# Exploring a Nanobody Against Acyl Carrier Protein

The target is acyl carrier protein from Hyphomicrobiales.

Target sequence: MSELQAAKAVLSRALFIPEAMIGDDADISAVKPMDSLAFESLVLEIERHLGVEFDVVRLIGVKSVRDLAAVLEKAG

Starting nanobody, numbered sequentially along its chain: EVQLVESGGGTVQPGGSLRLSCEVSGTGIIILLLGWDRQAPGKQRELVATIMMSGSTSYADSVKGRFAISRDKDKNTVYLEMNNLKPEDTAVYYCDVLFVPRSGSRIRESWGQGTQVTVSS

This is the structural model for those sequences.
């Protein structure tokens, strides 16, 4: 199981879009507009996936789905 | 504590351009997301554009290709360049910041007081 699939699942739940619509290298702001609500929903779904509180500062450098996958791997 | 000061609003004719600025100040905070919302009379506040600290940008469909969001890496300043303005762009534009205090608190959000943009002949 790859953290790439986990990143897509998290984004799918946070943005209410099917995982199939999320490309491996898509810009996470291009999947669906990343407004404040989408960002906070993303944080909540990440915490749900990890089962612990998540340091949101780790998202500062994230651009792509692959970047998000790397963040999930290190936090796991 | 965070303070946001918008500037650059005004009245322009259709097809005109404006550049909005927002200075974000505060100590002990880490900025997560910067953006612009707008609210026209009688309408709901709506997203215009956002920029993540990674540089990733998002736009409402109604402004794509006409507006550009950017930020100054050396300052906590976010800009909105608005081109080919239309009467439907008339609104109060609000700067929006999503941040976390360095003390490890929850995500917080703040808005500026807004700057009026009027597009009329």
């Amino acid at each position: 199981m790859s953290e790439l699939q986990a990143a897509k699942a998290v984004l799918s739940r946070a943005l209410f879009i099917p995982e199939a619509m999320i490309g491996d290298d898509a810009d996470i702001s291009a999947v669906k507009p990343m407004d404040s609500l989408a960002f906070e929903s993303l944080v909540l779904e990440i915490e749900r996936h990890l089962g612990v509180e998540f340091d949101v500062v780790r998202l500062i450098g994230v651009k792509s789905v692959r970047d998000l996958a790397a963040v999930l791997e290190k936090a796991g | 504590e965070v303070q946001l000061v918008e500037s650059g609003g005004g009245t322009v004719q259709p097809g005109g351009s404006l550049r909005l600025s927002c200075e974000v100040s505060g100590t002990g905070i880490i900025i997560l997301l910067l953006g612009w919302d707008r609210q026209a009379p009688g309408k709901q506040r709506e997203l215009v554009a956002t920029i993540m600290m990674s540089g990733s940008t998002s736009y409402a469909d109604s402004v794509k290709g006409r507006f550009a969001i950017s930020r100054d890496k050396d300052k906590n300043t976010v800009y909105l360049e608005m081109n080919n303005l239309k009467p439907e762009d008339t609104a109060v534009y609000y700067c929006d910041v999503l941040f976390v205090p360095r003390s490890g608190s929850r995500i917080r959000e703040s808005w500026g007081q807004g700057t009026q943009v009027t597009v009329s002949s």

All structures and binding outcomes here are computed predictions, with no experiments behind them.

## Variant 1

In the binder, Ile31 grazes target Ile60, and Met52 rests against target Ile28, Met34 and Phe39. Binder Ser54 lies against target Gly61 and hydrogen-bonds to the backbone at Ile60 and Val62. What's the likely effect of Ile31Leu, Met52Trp and Ser54Thr?

Prediction: Likely a large loss in binding, so the starting design stays. No reliable pose emerges. The bulky tryptophan or branched threonine may crowd the binder's closely fitted CDR2 loop.

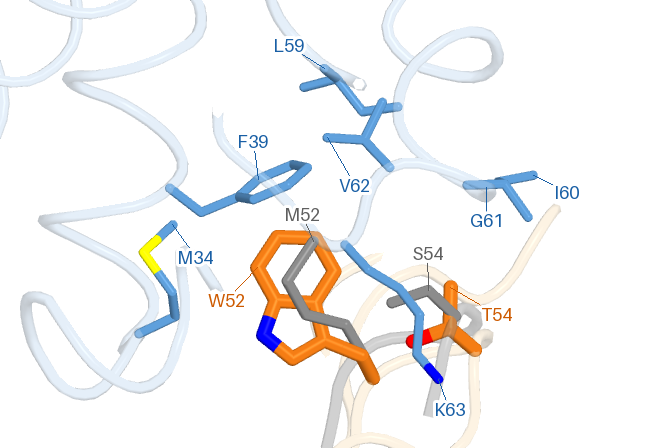
Met52Trp and Ser54Thr, with old side chains gray and new ones orange, near target Met34, Phe39, Ile60 and Val62 in blue. Each close-up shows one of several predicted models, with close polar atoms joined by dashes; the text follows the consensus of the predictions, so the two can differ.

## Variant 2

Binder Ser54 bonds to the target backbone, Asp96 brushes target Ser36, and Leu98 sits against target Ser36, Phe39 and Glu40. What is the expected outcome of Ser54Asp, Asp96Glu and Leu98Tyr?

Prediction: Probably greatly diminished binding. The binder cannot be placed with confidence. Burying a charge at position 54 or fitting a ring at 98 could each be costly.

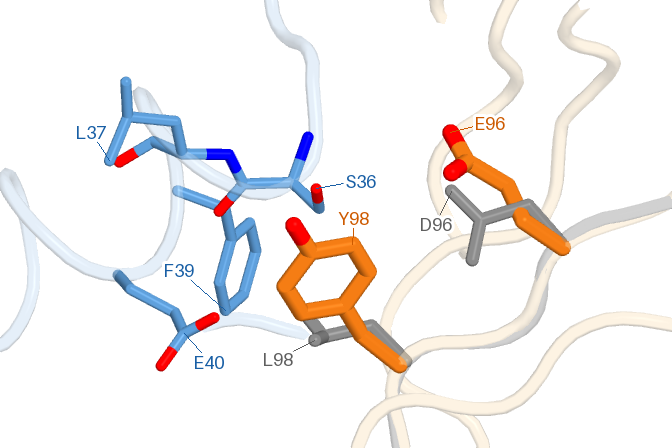
Leu98Tyr and Asp96Glu laid onto the earlier pose, near target Ser36, Phe39 and Glu40.

## Variant 3

Binder Ile30 contacts target Val57, Ser54 holds the target's Ile60 to Val62 stretch, and Tyr59 skims target Pro33. Is binding lower or higher after Ile30Phe, Ser54Ile and Tyr59Gly?

Prediction: Much lower in the model, with no dependable pose. Isoleucine lacks serine's hydrogen-bonding hydroxyl, and glycine may loosen the strand following CDR2, but these effects cannot be separated.

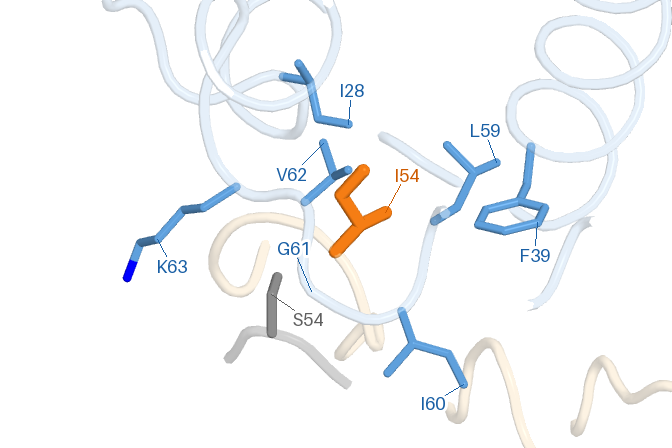
Ser54Ile laid onto the earlier pose, near target Ile60, Gly61 and Val62.

## Variant 4

Like Ser54, binder Ser58 hydrogen-bonds to the target backbone, in its case at Ser29 and Met34. It also meets target Pro33, which binder Tyr59 only brushes. What happens to binding with Ser54Asn, Ser58Gly and Tyr59Leu?

Prediction: It likely goes down sharply. No convincing complex forms, perhaps because two small hydroxyl groups suited to reaching the target backbone disappear together.

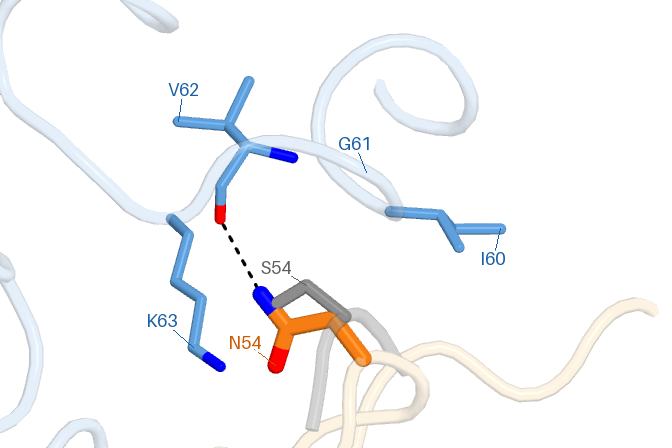
Ser54Asn beside target Ile60, Gly61, Val62 and Lys63.

## Variant 5

Binder Ser56 hydrogen-bonds to target Asp27. Binder Glu109 bonds to target Ser36 while lying near the like charge of target Glu40. What's the likely effect of Ser56Pro and Glu109Asp?

Prediction: Likely a large loss in binding. The pose is left uncertain. Proline cannot donate a hydrogen bond, and the shorter aspartate may fall short of target Ser36 while keeping the negative charge.

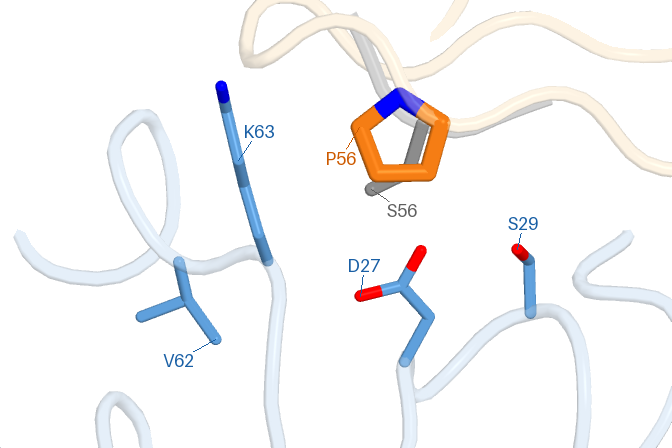
Ser56Pro near target Asp27, Ser29 and Lys63.

## Variant 6

Binder Ser56 bonds to target Asp27, Ser58 bonds to the target backbone at Ser29 and Met34, and Tyr59 grazes target Pro33. What is the expected outcome of Ser56Lys, Ser58Trp and Tyr59Asp?

Prediction: Probably diminished binding. The binder adopts another pose, where its Lys56 only skims target Glu40 and Leu44, Trp58 brushes target Glu53, and Asp59 has no lasting partner. Lysine might seem a natural match for target Asp27, but that pair does not appear, possibly because the larger residues no longer fit the original site.

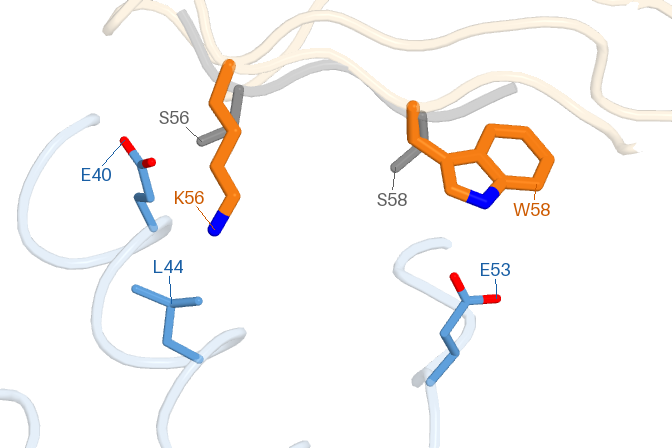
Ser58Trp and Ser56Lys near target Glu40, Leu44 and Glu53, with the old binder laid onto the new pose.

## Variant 7

Binder Ser56 pairs with target Asp27, while Leu98 lies against target Ser36, Phe39 and Glu40. Is binding lower or higher after Ser56Gln and Leu98Asp?

Prediction: Expected to be far lower, with no trustworthy pose. Aspartate would put a negative charge beside an aromatic ring and another acid, and glutamine may be too long to reproduce serine's bond.

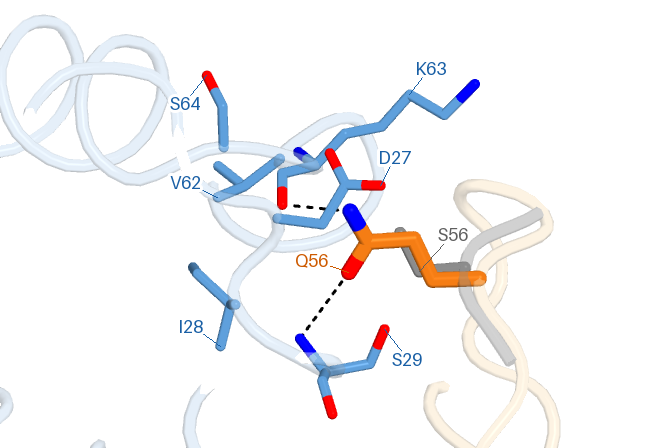
Ser56Gln near target Asp27, Ser29 and Lys63.

## Variant 8

Binder Ser54 bonds to the backbone of target Ile60 and Val62, whereas Thr57 just reaches target Ser29. What happens to binding with Ser54Phe and Thr57Asp?

Prediction: It likely drops steeply, and no clear pose is found. Phenylalanine probably needs more room than position 54 offers, and the new aspartate could be unwelcome near target Asp27.

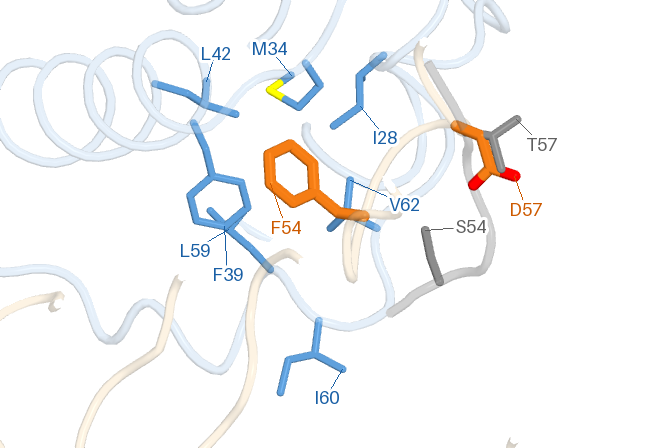
Ser54Phe and Thr57Asp laid onto the earlier pose, with target Ile28, Phe39, Ile60 and Val62.

## Variant 9

Binder Leu33 contacts target Asp35, and Ile107 nestles against target Glu40, Val43 and Val56. What's the likely effect of Leu33Asn and Ile107Tyr?

Prediction: Likely a large loss in binding, despite new contacts. Asn33 bonds to the backbone of target Met34, and Tyr107 meets target Phe39 and Val56. Binder Leu32 reaches target Ile60, and binder Arg106 forms salt bridges with target Glu47 and Glu53.

However, binder Thr50 and Ser58 lose their bonds to the target's Met34 backbone, and Leu98 leaves target Ser36. This suggests that new salt bridges need not make up for disrupted backbone hydrogen bonds.

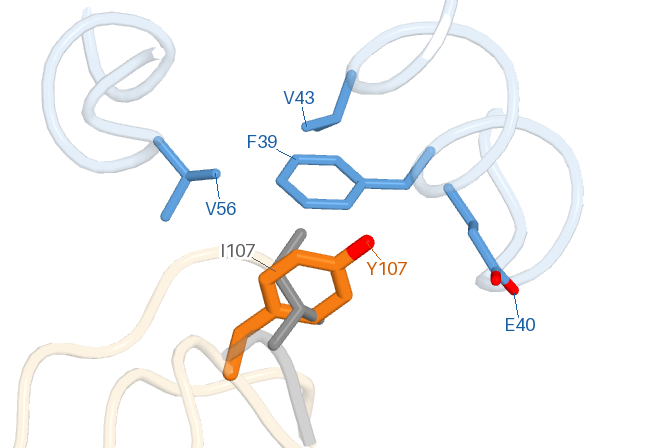
Ile107Tyr among target Phe39, Glu40, Val43 and Val56.

## Variant 10

In the binder's CDR1, Ile31 lightly touches target Ile60, and Leu32 rests on target Phe39 and Val56. What is the expected outcome of Ile31Gln and Leu32Met?

Prediction: Probably much weaker binding, without a reliable pose. Polar glutamine and flexible methionine may match this hydrophobic patch less well than the branched residues they replace.

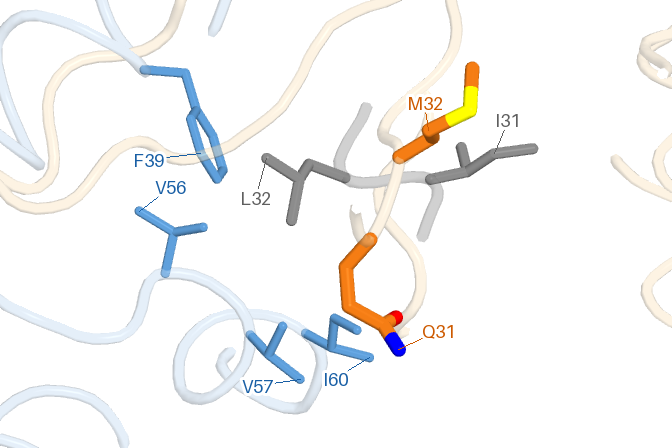
Leu32Met and Ile31Gln laid onto the earlier pose, near target Phe39, Val56 and Ile60.

## Variant 11

Binder Ile31 and Ser54 both meet target Ile60, the first glancingly and the second through a backbone hydrogen bond. Is binding lower or higher after Ile31Trp and Ser54Glu?

Prediction: Computed to be far lower. The binder finds no settled position. Glutamate cannot donate a side-chain hydrogen bond to a backbone carbonyl, and tryptophan's bulk may add to the difficulty.

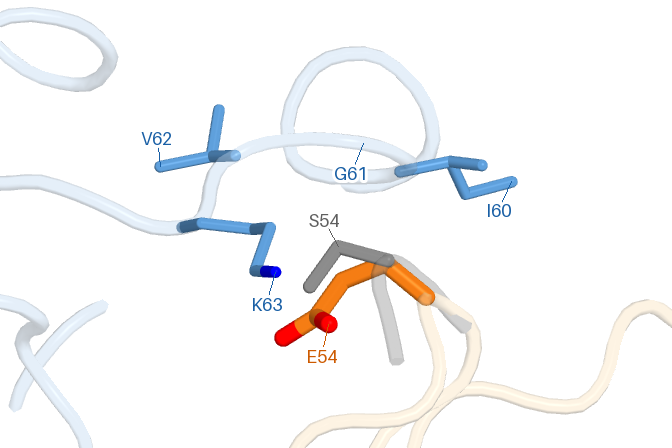
Ser54Glu beside target Ile60, Gly61, Val62 and Lys63.

## Variant 12

Binder Thr50 bonds to the backbone of target Met34, Ser56 bonds to target Asp27, and Ile107 contacts target Glu40, Val43 and Val56. What happens to binding with Thr50Ile, Ser56Asp and Ile107Arg?

Prediction: It likely falls a long way, with no credible pose. Each replacement is suspect: isoleucine removes a hydroxyl, aspartate would face another acid, and arginine brings charge to a partly hydrophobic surface.

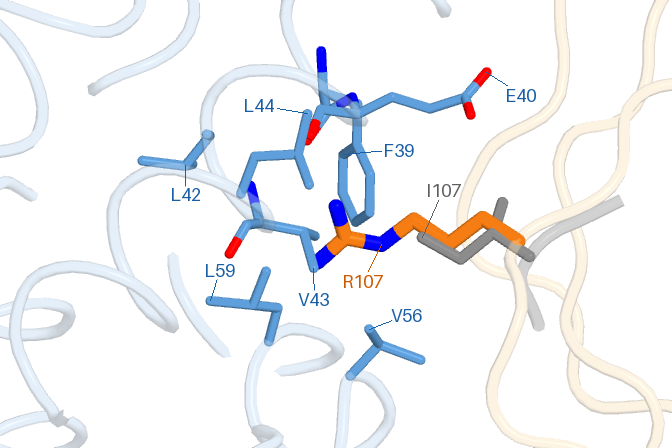
Ile107Arg laid onto the earlier pose, near target Phe39, Glu40, Val43 and Val56.

## Variant 13

Binder Ser54 bonds to target Ile60 and Val62, and Ile107 leans on target Glu40, Val43 and Val56. What's the likely effect of Ser54Gly and Ile107Leu?

Prediction: Likely no real change in binding, and the starting sequence remains the best design so far. Gly54 loses the bond to target Val62 but keeps the one to Ile60, which needs no side chain. Leu107 settles against target Phe39 and Glu40.

Elsewhere, binder Leu33 gains target Ser36, Leu47 gains target Pro33, and Leu98 loses target Glu40. Staying tiny at 54 and aliphatic at 107 seems to preserve the fit.

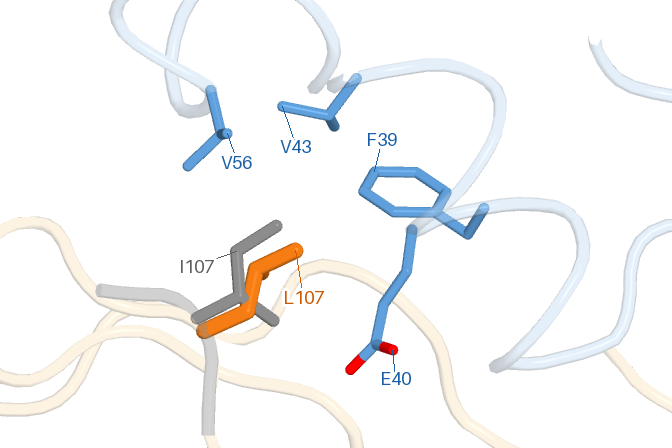
Ile107Leu among target Phe39, Glu40, Val43 and Val56.

## Variant 14

Binder Thr50 touches target Met34 and bonds to its backbone, while Ser54 grips the target backbone at Ile60 and Val62. What is the expected outcome of Thr50Phe and Ser54Ala?

Prediction: Probably greatly diminished binding. The pose changes, leaving Phe50 against target Val56 and Ala54 just within reach of target Glu40. Since glycine at 54 is tolerated in variant 13, the bulky ring at 50 is the likelier cause, though neither replacement is tested alone.

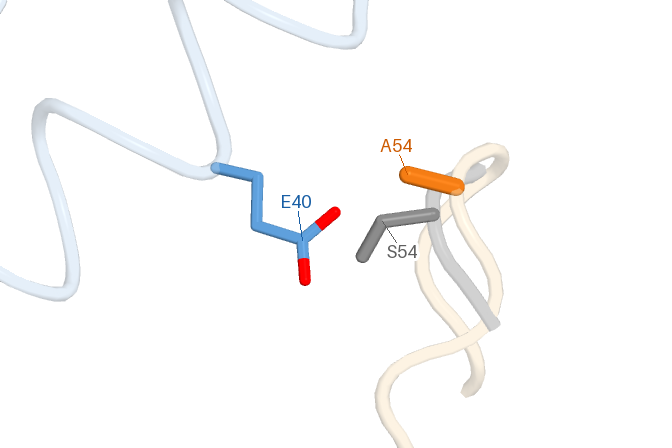
Ser54Ala near target Glu40, with the old binder laid onto the new pose.

## Variant 15

Binder Met53 lies against target Ile60, while Pro101 and Arg102 in CDR3 make no consistent contact with the target. Is binding lower or higher after Met53Pro, Pro101Leu and Arg102Thr?

Prediction: Expected to be higher. This becomes the best design so far, and all three replacements carry forward. Pro53 still contacts target Ile60, Leu101 and Thr102 have no steady partners, and binder Leu98 loses its contact with target Glu40.

These contacts do not explain the gain. Proline might hold CDR2 in a suitable shape, but the CDR3 replacements could matter as much.

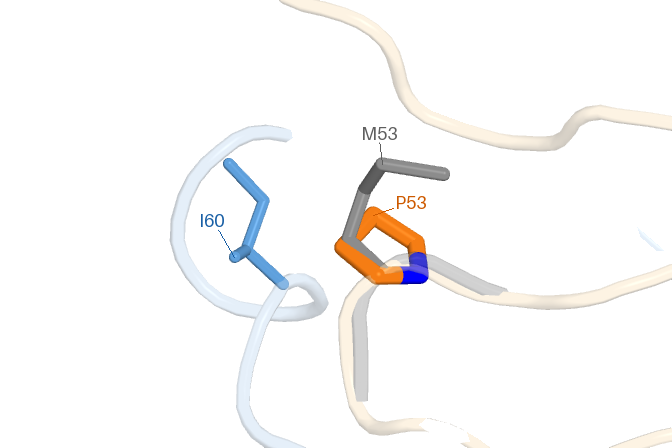
Met53Pro beside target Ile60.

## Variant 16

Binder Thr57 grazes target Ser29, and Ser105 grazes target Glu53. What happens to binding when Thr57His and Ser105Lys are added to the best design so far?

Prediction: It likely goes up, and both replacements join the best design so far. His57 lightly touches target Asp27 and Ser29, while Lys105 still only brushes target Glu53. Attraction between lysine and the acidic surface may help, but no salt bridge appears, and neither replacement can be credited alone.

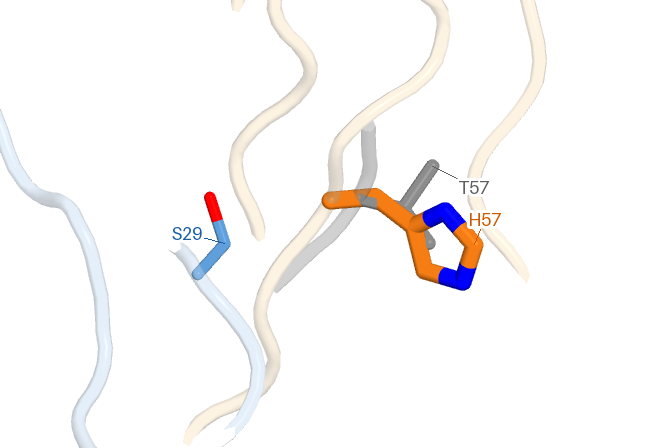
Thr57His beside target Ser29.

## Variant 17

Binder Ile30 now contacts target Val57 and Ile60, and Leu32 rests on target Phe39 and Val56. Binder Ser54 keeps its backbone bonds and lies along target Gly61, Val62 and Lys63. What's the likely effect of Ile30Met, Leu32Ile and Ser54Met?

Prediction: Likely a large loss in binding, so none is kept. No dependable pose remains. Methionine is probably too long for position 54, and the reshaped CDR1 side chains may also fit poorly.

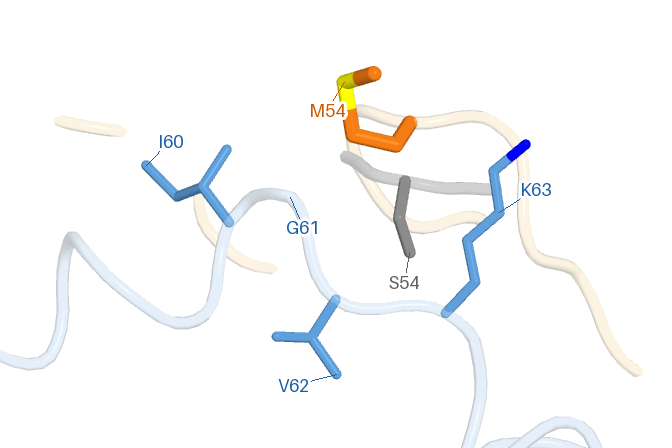
Ser54Met beside target Ile60, Gly61, Val62 and Lys63.

## What this target wants from a binder

The best design overall is variant 16, predicted to bind better than the start. It carries Met53Pro, Thr57His, Pro101Leu, Arg102Thr and Ser105Lys.

Final sequence: EVQLVESGGGTVQPGGSLRLSCEVSGTGIIILLLGWDRQAPGKQRELVATIMPSGSHSYADSVKGRFAISRDKDKNTVYLEMNNLKPEDTAVYYCDVLFVLTSGKRIRESWGQGTQVTVSS

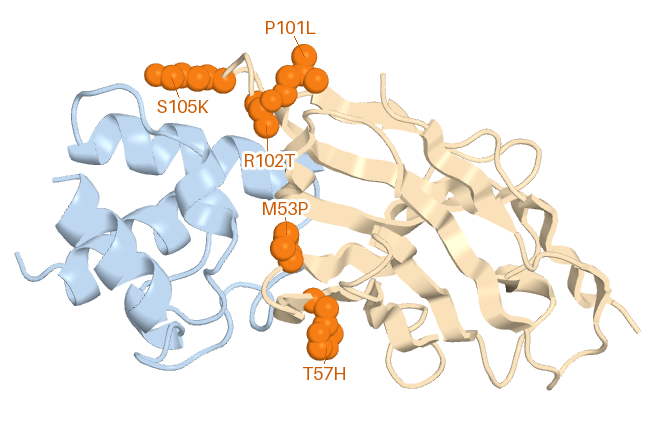
The final complex, with the target pale blue, the binder pale orange and the side chains that differ from the start as orange spheres.

The predictions favor small hydroxyl side chains in the binder's CDR2. Thr50 and Ser58 bond to the target backbone at Met34, Ser56 and Ser58 reach target Ser29, and Ser56 also bonds to target Asp27. Ser54 fits against the target's Ile60 to Lys63 stretch, and glycine is its only substitute to appear without a predicted loss.

They also favor nonaromatic, hydrophobic side chains at binder positions 30, 32, 52, 53, 98 and 107, which together cover target Ile28, Phe39, Val56, Val57 and Ile60. Binder Leu33 and Leu47 rest against target Asp35, and Glu109 bonds to target Ser36.

The modelled gains come from variants that preserve this core while adding proline at 53 and changing the periphery. Because replacements always come in groups, individual effects remain inferences. Taken together, the predictions argue against bulk or charge in place of the CDR2 serines, aromatic or charged residues at 98 and 107, and giving up hydrogen bonds to the target backbone for new contacts elsewhere.